Computed effects of binder edits against a Staphylococcus restriction endonuclease subunit S

The target was restriction endonuclease subunit S from Staphylococcus, in the following form: MEFKKYLLSEISDYKTGRLNSNAAIENGKYKFFTCAPNPLTINSYSYDDDVILLAGNNANGIFHINRFNGKFDAYQRTYIIKPKFDVIDIDYLYYYLKFKLNFLRSQSIEVG
The starting binder, a minibinder of 74 residues, had this sequence: NRVMVKLKQEKVGDKIKWRITFFFESGTIIIITFKASEEKSKEVMKEFEKFLKENPNITEEDVKKFADKIEKII

Predicted structure:
Amino acid sequence: MEFKKYLLSEISDYKTGRLNSNAAIENGKYKFFTCAPNPLTINSYSYDDDVILLAGNNANGIFHINRFNGKFDAYQRTYIIKPKFDVIDIDYLYYYLKFKLNFLRSQSIEVG
Amino acid sequence: NRVMVKLKQEKVGDKIKWRITFFFESGTIIIITFKASEEKSKEVMKEFEKFLKENPNITEEDVKKFADKIEKII
């Protein structure tokens, strides 16, 4: 039996996109992940990978998390996240991040 | 102090590979991985279901004790 203990920061890699949001092109070929709730489109891509995308406006505390596998580009404040190690299932990491986001939102809504 | 529990099983030859992952609110993640025969896996599943019922607020210590029980079964 193998018993392993990790912190979230130890099991995930992240980077950000590099584009300004004005790089979006209407009816483009590829997904363009921004702070908007749904991805925009663009005609070029910088990434072709199986990832989690986390973006949002920290000022209002609204974050959007997406699961995507394919060609895409991303806004400079969109986090592109994937597990460091093969033992970590990316779908489990995705549901865990969704769980933490929902929990944090719940805590910020509870006002006495 | 909520925990998310995920179970994945995969048949590998004559054995079943188990992965049980515990995601704690703290940001701690515990992963238990083992192989067991199909017959031993039936015992492990009963113990796992019992563990979930008996521990509605799972702690890291509870997971260590559960892992020790499974080690003796497999």
The structures and binding effects described here were all computed; none was measured in an experiment.

The first step made the edit Leu7→Val in strand 1 of the binder. In the starting design, which was the first incumbent, the backbone of Leu7 hydrogen-bonded to the target's Tyr92, and the side chain made no notable contact of its own. The predicted binding call for Leu7→Val was no change, and the incumbent stayed. The backbone of Val7 kept the hydrogen bond to Tyr92. Both residues are greasy and differ little in size, and a contact made through the backbone probably depends little on which of them is present.

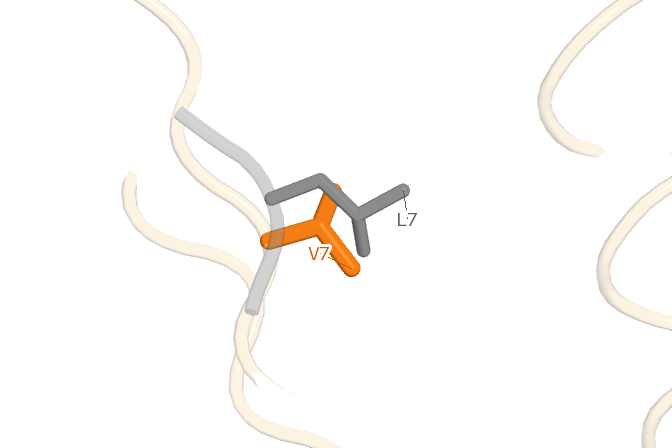
Close-up of Leu7→Val, with the old side chain in gray and the new one in orange; target residues would be blue, but none is close enough to be drawn. Only one of the repeated predictions is pictured each time, with dashes for its possible hydrogen bonds; the description keeps to bonds found in a majority of the models.

The second step combined two edits in strand 3 of the binder, Thr28→Met and Ile29→Tyr. Thr28 had rested against the target's Lys5. Ile29 had paired backbone to backbone with Tyr6 and placed its side chain against Ile11. Against the target, the double variant was predicted to perform worse than the incumbent, which was therefore kept. The model gave no trustworthy placement of the variant on the target, so its new contacts are unknown. Tyr is much bulkier than Ile and may not have fitted beside Ile11, but the pair was tested together and the loss cannot be assigned to either edit.

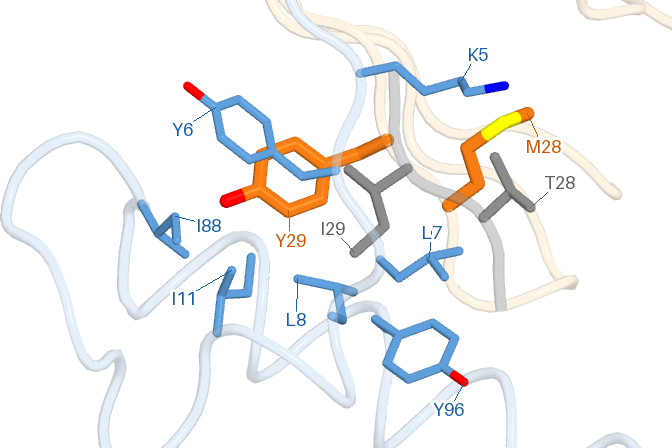
Close-up of Thr28→Met and Ile29→Tyr, with target residues including Lys5, Tyr6, Leu8 and Ile11.

The third step also paired two edits, Phe23→Trp in strand 2 and Phe34→Asn in strand 3. Phe23 had lain against the target's Tyr92 and Tyr96, and Phe34 had covered Met1. With both edits in place, binding was predicted to be weaker than for the incumbent, and neither was carried forward. The variant's binding arrangement could not be modelled reliably. One plausible contributor is that Asn is polar and offers Met1 less greasy surface than Phe did, though the larger Trp could equally have been at fault.

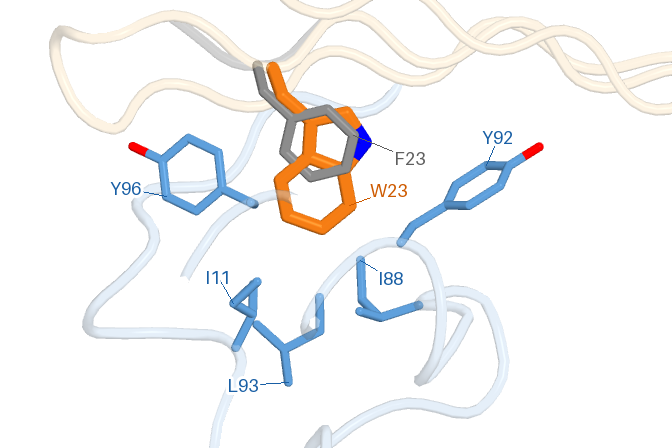
Close-up of Phe23→Trp, with target residues including Ile11, Ile88, Tyr92 and Tyr96.

The fourth step returned to position 29 with a single edit, Ile29→Thr. As before, the incumbent's Ile29 paired through its backbone with Tyr6 of the target and packed its side chain against Ile11. The edit was predicted to leave the binder less sticky toward the target, and the incumbent remained in place. Again no dependable model of the bound variant was available. Thr is smaller and more polar than Ile, so it probably gave Ile11 a poorer greasy partner.

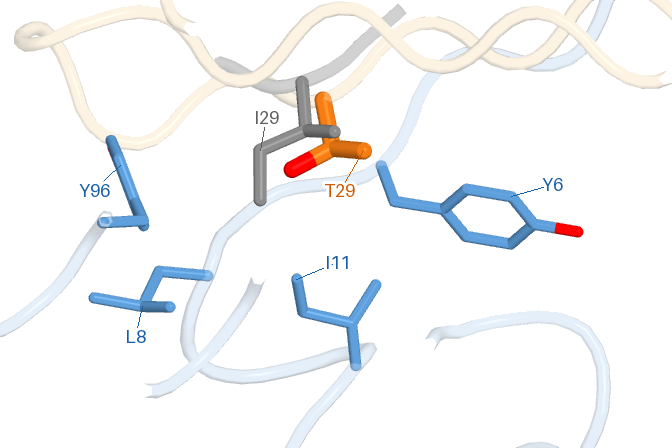
Close-up of Ile29→Thr, with target residues Tyr6, Leu8, Ile11 and Tyr96.

The fifth step exchanged one positively charged residue for another, Lys8→Arg, in strand 1. Lys8 had formed a salt bridge with the target's Asp89. The predicted effect of Lys8→Arg on binding was neutral, so the incumbent was unchanged. Arg8 kept the salt bridge and also lay against Tyr92. Preserving the positive charge opposite Asp89 probably explains why little changed, and the added contact with Tyr92 brought no predicted benefit.

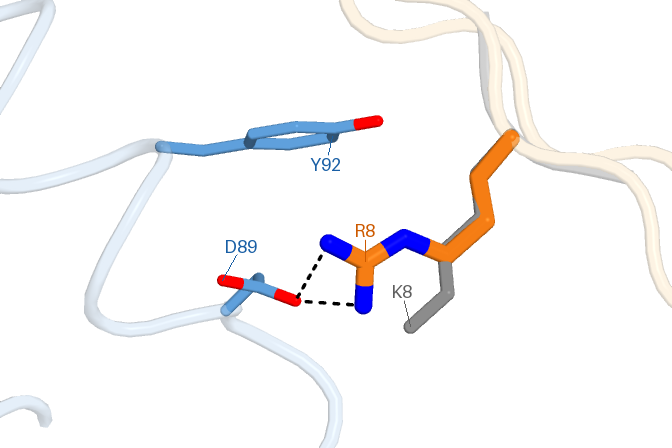
Close-up of Lys8→Arg, with target residues Asp89 and Tyr92.

The sixth step made the edit Glu60→Ser in helix 2 of the binder. Glu60 had formed a salt bridge with the target's Lys5. With Glu60→Ser, the binder was expected to bind the target just as before, and the incumbent was retained. Ser60, short and uncharged, came only marginally near Lys5, and the salt bridge was gone. The inference is that this charge pair contributed little to predicted binding.

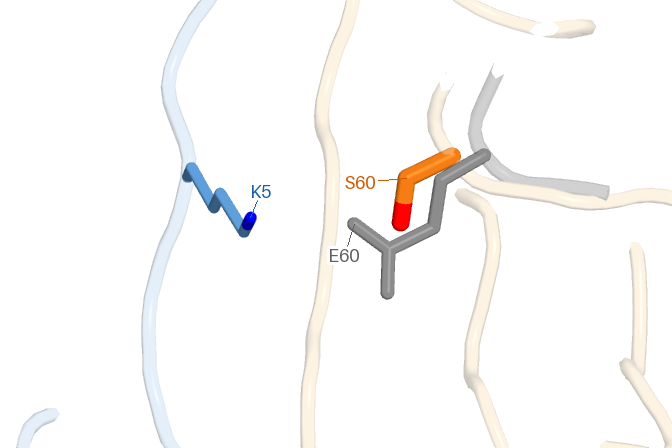
Close-up of Glu60→Ser, with target residue Lys5.

The seventh step made the edit Arg19→Asn in strand 2. The side chain of Arg19 had hydrogen-bonded to the backbone of the target's Val87 and formed a salt bridge with Asp89. The predicted binding call for Arg19→Asn was a gain, and the variant became the new incumbent. Asn19 rested against Val87 without either of the polar contacts that Arg19 had made. The contacts alone do not explain why losing them should help; a shorter, uncharged side chain may simply have been easier to accommodate here.

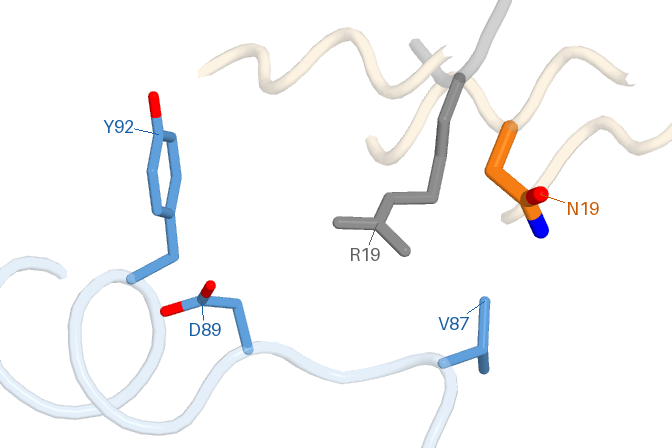
Close-up of Arg19→Asn, with target residues Val87, Asp89 and Tyr92.

The eighth step, built on the Asn19 design, combined Phe23→Leu in strand 2 with Lys64→Ala in helix 2. Phe23 still lay against the target's Tyr92 and Tyr96, while Lys64 lay along Phe3. Against the target, this double variant was predicted to perform worse than the incumbent, and both edits were dropped. The model did not settle on a credible bound arrangement. Both new side chains are smaller than the old ones, and Leu lacks the aromatic ring of Phe, so contact was probably lost, but the share owed to each edit is unknown.

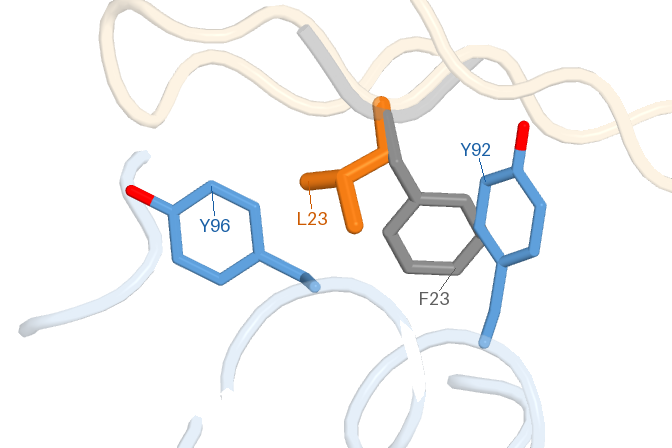
Close-up of Phe23→Leu, with target residues Tyr92 and Tyr96.

The ninth step made the edit Ile32→Leu in strand 3. Ile32 had packed against the target's Met1 and Phe3. With Leu32 in place, predicted binding was about the same as for the incumbent, which stayed. Leu32 kept Phe3 but not Met1. Nearby in helix 2, Lys64 lost its contact with Phe3, while Glu71 exchanged its packing on Met1 for a side-chain hydrogen bond to that residue's backbone. Leu and Ile are similarly sized and similarly greasy, which may be why these small shifts came to nothing overall.

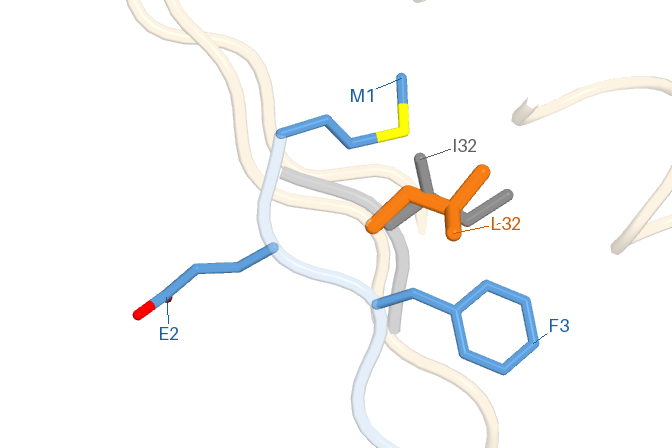
Close-up of Ile32→Leu, with target residues Met1, Glu2 and Phe3.

The tenth step made the edit Ala67→Glu in helix 2. Ala67 was a small residue resting on the target's Phe3. The edit was predicted to make the binder less sticky toward the target, and it was not kept. No bound model of the variant was reliable enough to read contacts from. Glu is both larger than Ala and negatively charged, and either property could sit poorly against greasy Phe3.

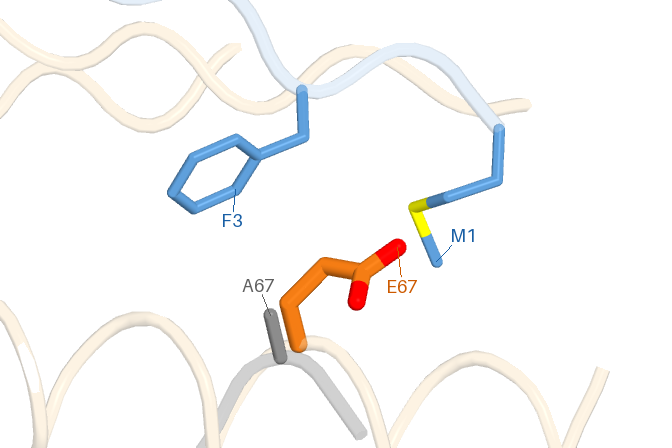
Close-up of Ala67→Glu, with target residues Met1 and Phe3.

The eleventh step paired Glu25→Tyr, in the loop between strands 2 and 3, with Thr33→Asp in strand 3. Glu25 had packed on the target's Phe99 and hydrogen-bonded through its backbone to Lys100, and Thr33 had paired backbone to backbone with Glu2. The predicted effect of the two edits together was neutral, and the incumbent stood. Tyr25 kept both earlier contacts and added Tyr96. Asp33 kept its backbone pairing but brought a negative charge close to that of Glu2. A benefit at one position may have been offset by a cost at the other, though the pair cannot show this.

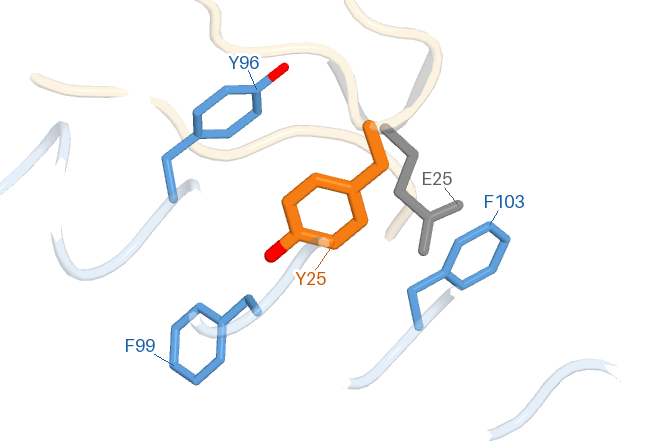
Close-up of Glu25→Tyr, with target residues Tyr96, Phe99 and Phe103.

The twelfth step made a single edit in strand 2, Phe23→Arg. Phe23 was still packed against the target's Tyr92 and Tyr96. With Phe23→Arg, the binder was expected to bind the target far less avidly, and the incumbent was kept. The variant had no bound model that could be trusted. Arg brings a positive charge and lacks the aromatic ring of Phe, so it probably made a poor substitute in this greasy contact.

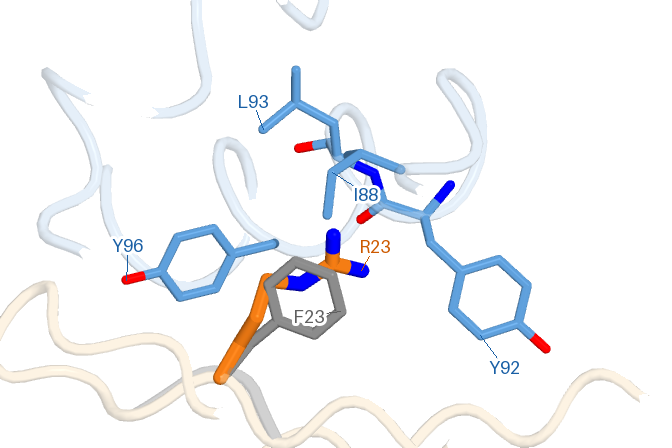
Close-up of Phe23→Arg, with the variant laid onto the earlier design's pose and target residues including Ile88, Tyr92 and Tyr96.

The thirteenth step combined two loop edits, Arg2→Tyr near the start of the binder and Glu25→Leu between strands 2 and 3. Both original side chains had packed on the target's Phe99, and the backbone of Glu25 had hydrogen-bonded to Lys100. The predicted binding call for the pair was a gain, and the double variant became the incumbent. Tyr2 stayed against Phe99. Leu25 kept the backbone hydrogen bond and packed on Phe99, Lys100 and Phe103, while the unedited Phe23 also came to touch Ile88. Replacing two charged side chains with an aromatic and a greasy one probably suited the phenylalanines here, but the gain belongs to the pair.

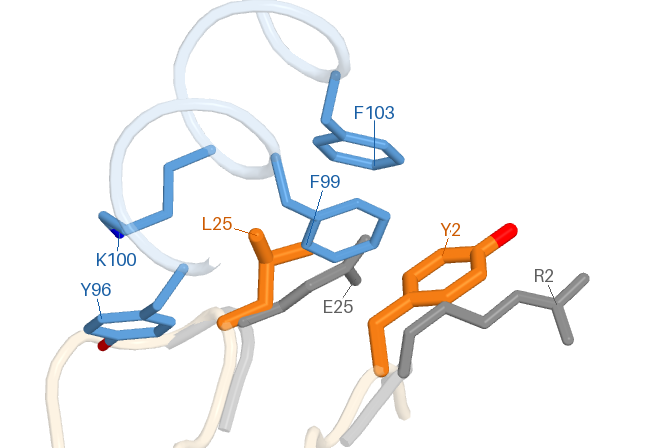
Close-up of Arg2→Tyr and Glu25→Leu, with target residues Tyr96, Phe99, Lys100 and Phe103.

The fourteenth step made the edit Lys6→Gln in strand 1. In the incumbent, Lys6 formed a salt bridge with the target's Asp89 and lay against Tyr92. Against the target, the Lys6→Gln variant was predicted to perform far better than the incumbent, and it took over that role. The side chain of Gln6 hydrogen-bonded to the backbone of Val87 and Asp89 while still resting on Tyr92. The neighboring Lys8 gained side-chain hydrogen bonds to the backbone of Asp86 and Val87, along with packing on Val87. A neutral amide is well suited to hydrogen bonding with backbone groups, and this network probably more than made up for the lost salt bridge.

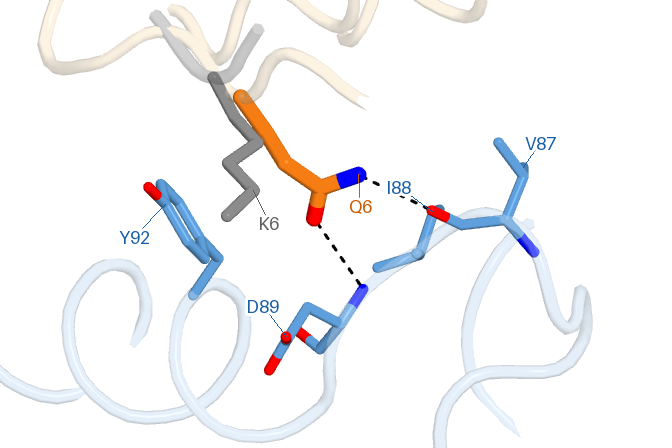
Close-up of Lys6→Gln, with target residues Val87, Ile88, Asp89 and Tyr92.

The fifteenth step paired two edits in strand 3, Gly27→Leu and Ile32→Arg. Gly27 had paired backbone to backbone with the target's Leu8, and Ile32 had packed on Met1 and Phe3. With both edits in place, binding was predicted to be far weaker than for the incumbent, which was retained. Leu27 kept the backbone pairing and added packing on Leu8, Tyr96 and Lys100. Arg32 still touched Met1 and Phe3, and Val63 gained Phe3, but Phe34 lost Met1. These contacts do not account for so large a drop. A charged Arg beside greasy residues is one possible cause, and the added bulk at Gly27 is another.

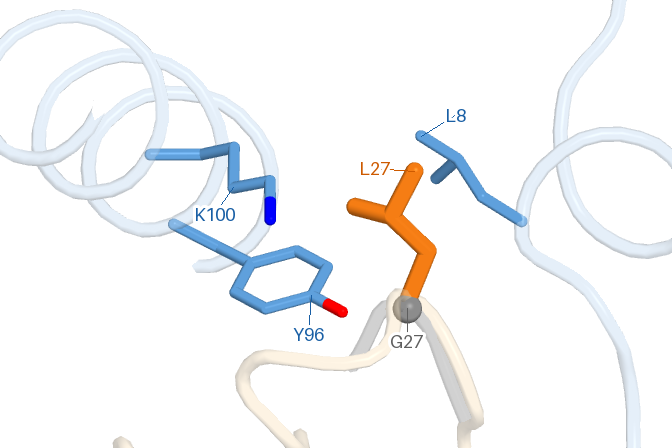
Close-up of Gly27→Leu, with target residues Leu8, Tyr96 and Lys100.

The sixteenth step reversed an earlier change with Asn19→Arg in strand 2. Asn19 had been resting against the target's Val87. The edit was predicted to render the binder far less sticky toward the target, so Asn19 was kept. Arg19 made only faint contact with Asp86 and Val87. Around it, Met4 lost its packing on Tyr92, and Gln6 lost its side-chain hydrogen bonds to the backbone of Val87 and Asp89. The longer, charged side chain probably disturbed its neighbors more than it helped.

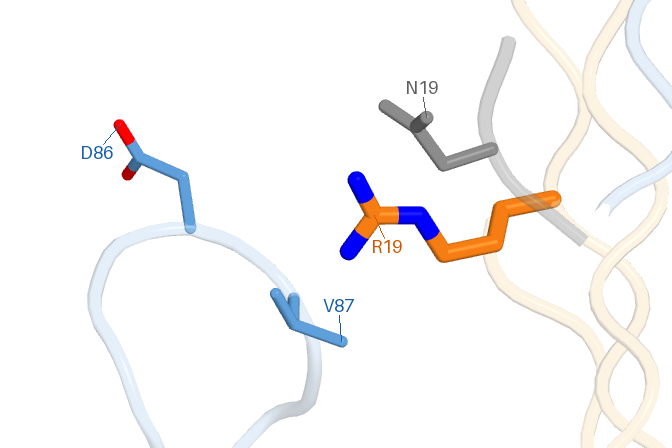
Close-up of Asn19→Arg, with target residues Asp86 and Val87.

The seventeenth step made the edit Ile74→Met at the binder's last residue. Ile74 had packed on the target's Met1. The predicted effect of Ile74→Met on binding was neutral, and the incumbent was unchanged. Met74 packed on Met1 just as Ile74 had. Both side chains are greasy and of comparable size, which probably makes them interchangeable here.

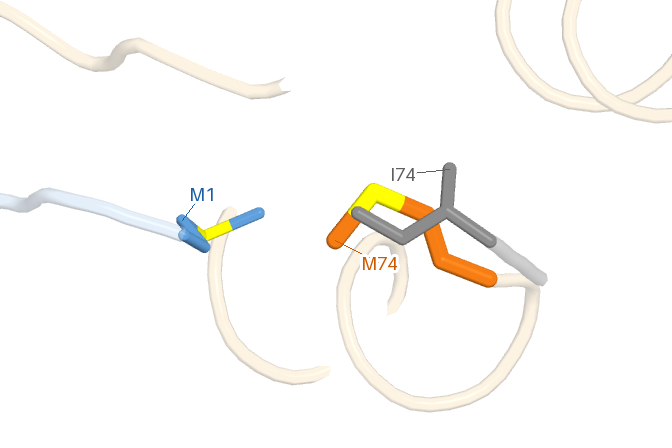
Close-up of Ile74→Met, with target residue Met1.

The eighteenth step made the edit Phe23→Met in strand 2. Phe23 had packed on the target's Tyr92 and Tyr96. With Phe23→Met, the binder was expected to bind the target less avidly, and the edit was not adopted. Met23 still reached both tyrosines, but the nearby Ile29 lost its packing on Leu8 and Ile11 and gained only Tyr6. Met is greasy but not aromatic, so it probably could not fully replace the ring of Phe between these tyrosines and its neighbors.

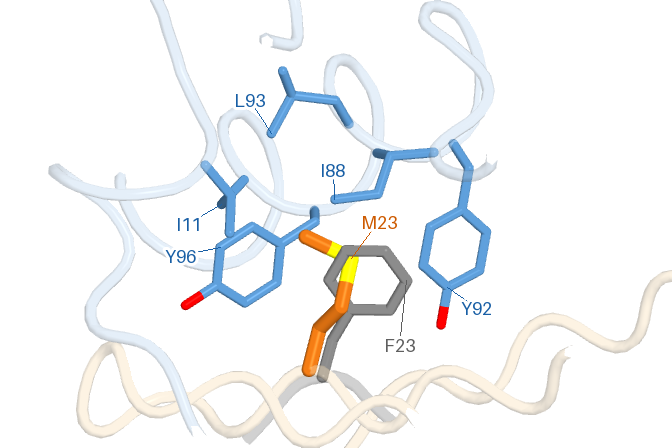
Close-up of Phe23→Met, with target residues including Ile11, Ile88, Tyr92 and Tyr96.

The overall best design was therefore the incumbent from the fourteenth step, which carried Arg2→Tyr, Lys6→Gln, Arg19→Asn and Glu25→Leu. It was predicted to bind far better than the starting design, and its modelled interface was a confident one. Its sequence was: NYVMVQLKQEKVGDKIKWNITFFFLSGTIIIITFKASEEKSKEVMKEFEKFLKENPNITEEDVKKFADKIEKII

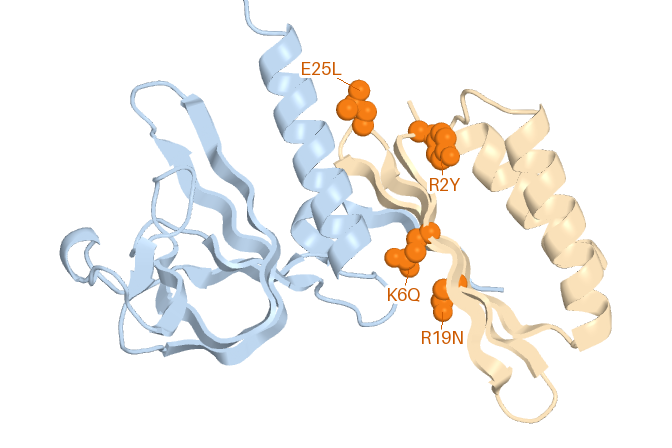
The whole final complex, with the target in pale blue, the binder in pale orange, and the side chains that differ from the start shown as orange spheres.

Taken together, the predictions favor a binder that lays strand 3 along the target's first strand, pairing backbone to backbone through residues 27, 29, 31 and 33 with target residues Leu8, Tyr6, Lys4 and Glu2. Along that strand, position 29 favored Ile over the smaller, more polar Thr, and position 32 accepted either Ile or Leu. Arg at 32 and Leu at Gly27 are best treated with caution, since they failed together and were never separated. Position 23 favored Phe, facing Tyr92 and Tyr96: Arg and Met were each predicted to be worse alone, and Trp and Leu were worse in company with other edits. Near the target's loop from Asp86 to Asp89, the predictions favored neutral, polar side chains at two positions, Gln over Lys at 6 and Asn over Arg at 19, the latter tested in both directions. Position 8, by contrast, tolerated either Lys or Arg. Beside Phe99 and Phe103, Tyr2 and Leu25 were favored as a pair, with the credit undivided. In helix 2, a small residue at 67 was favored over Glu against Phe3, whereas the salt bridge from Glu60 to Lys5 appeared dispensable. What to avoid, on these predictions, is charge at positions 23 and 67, a long charged side chain at 19, and the assumption that a salt bridge always earns its place.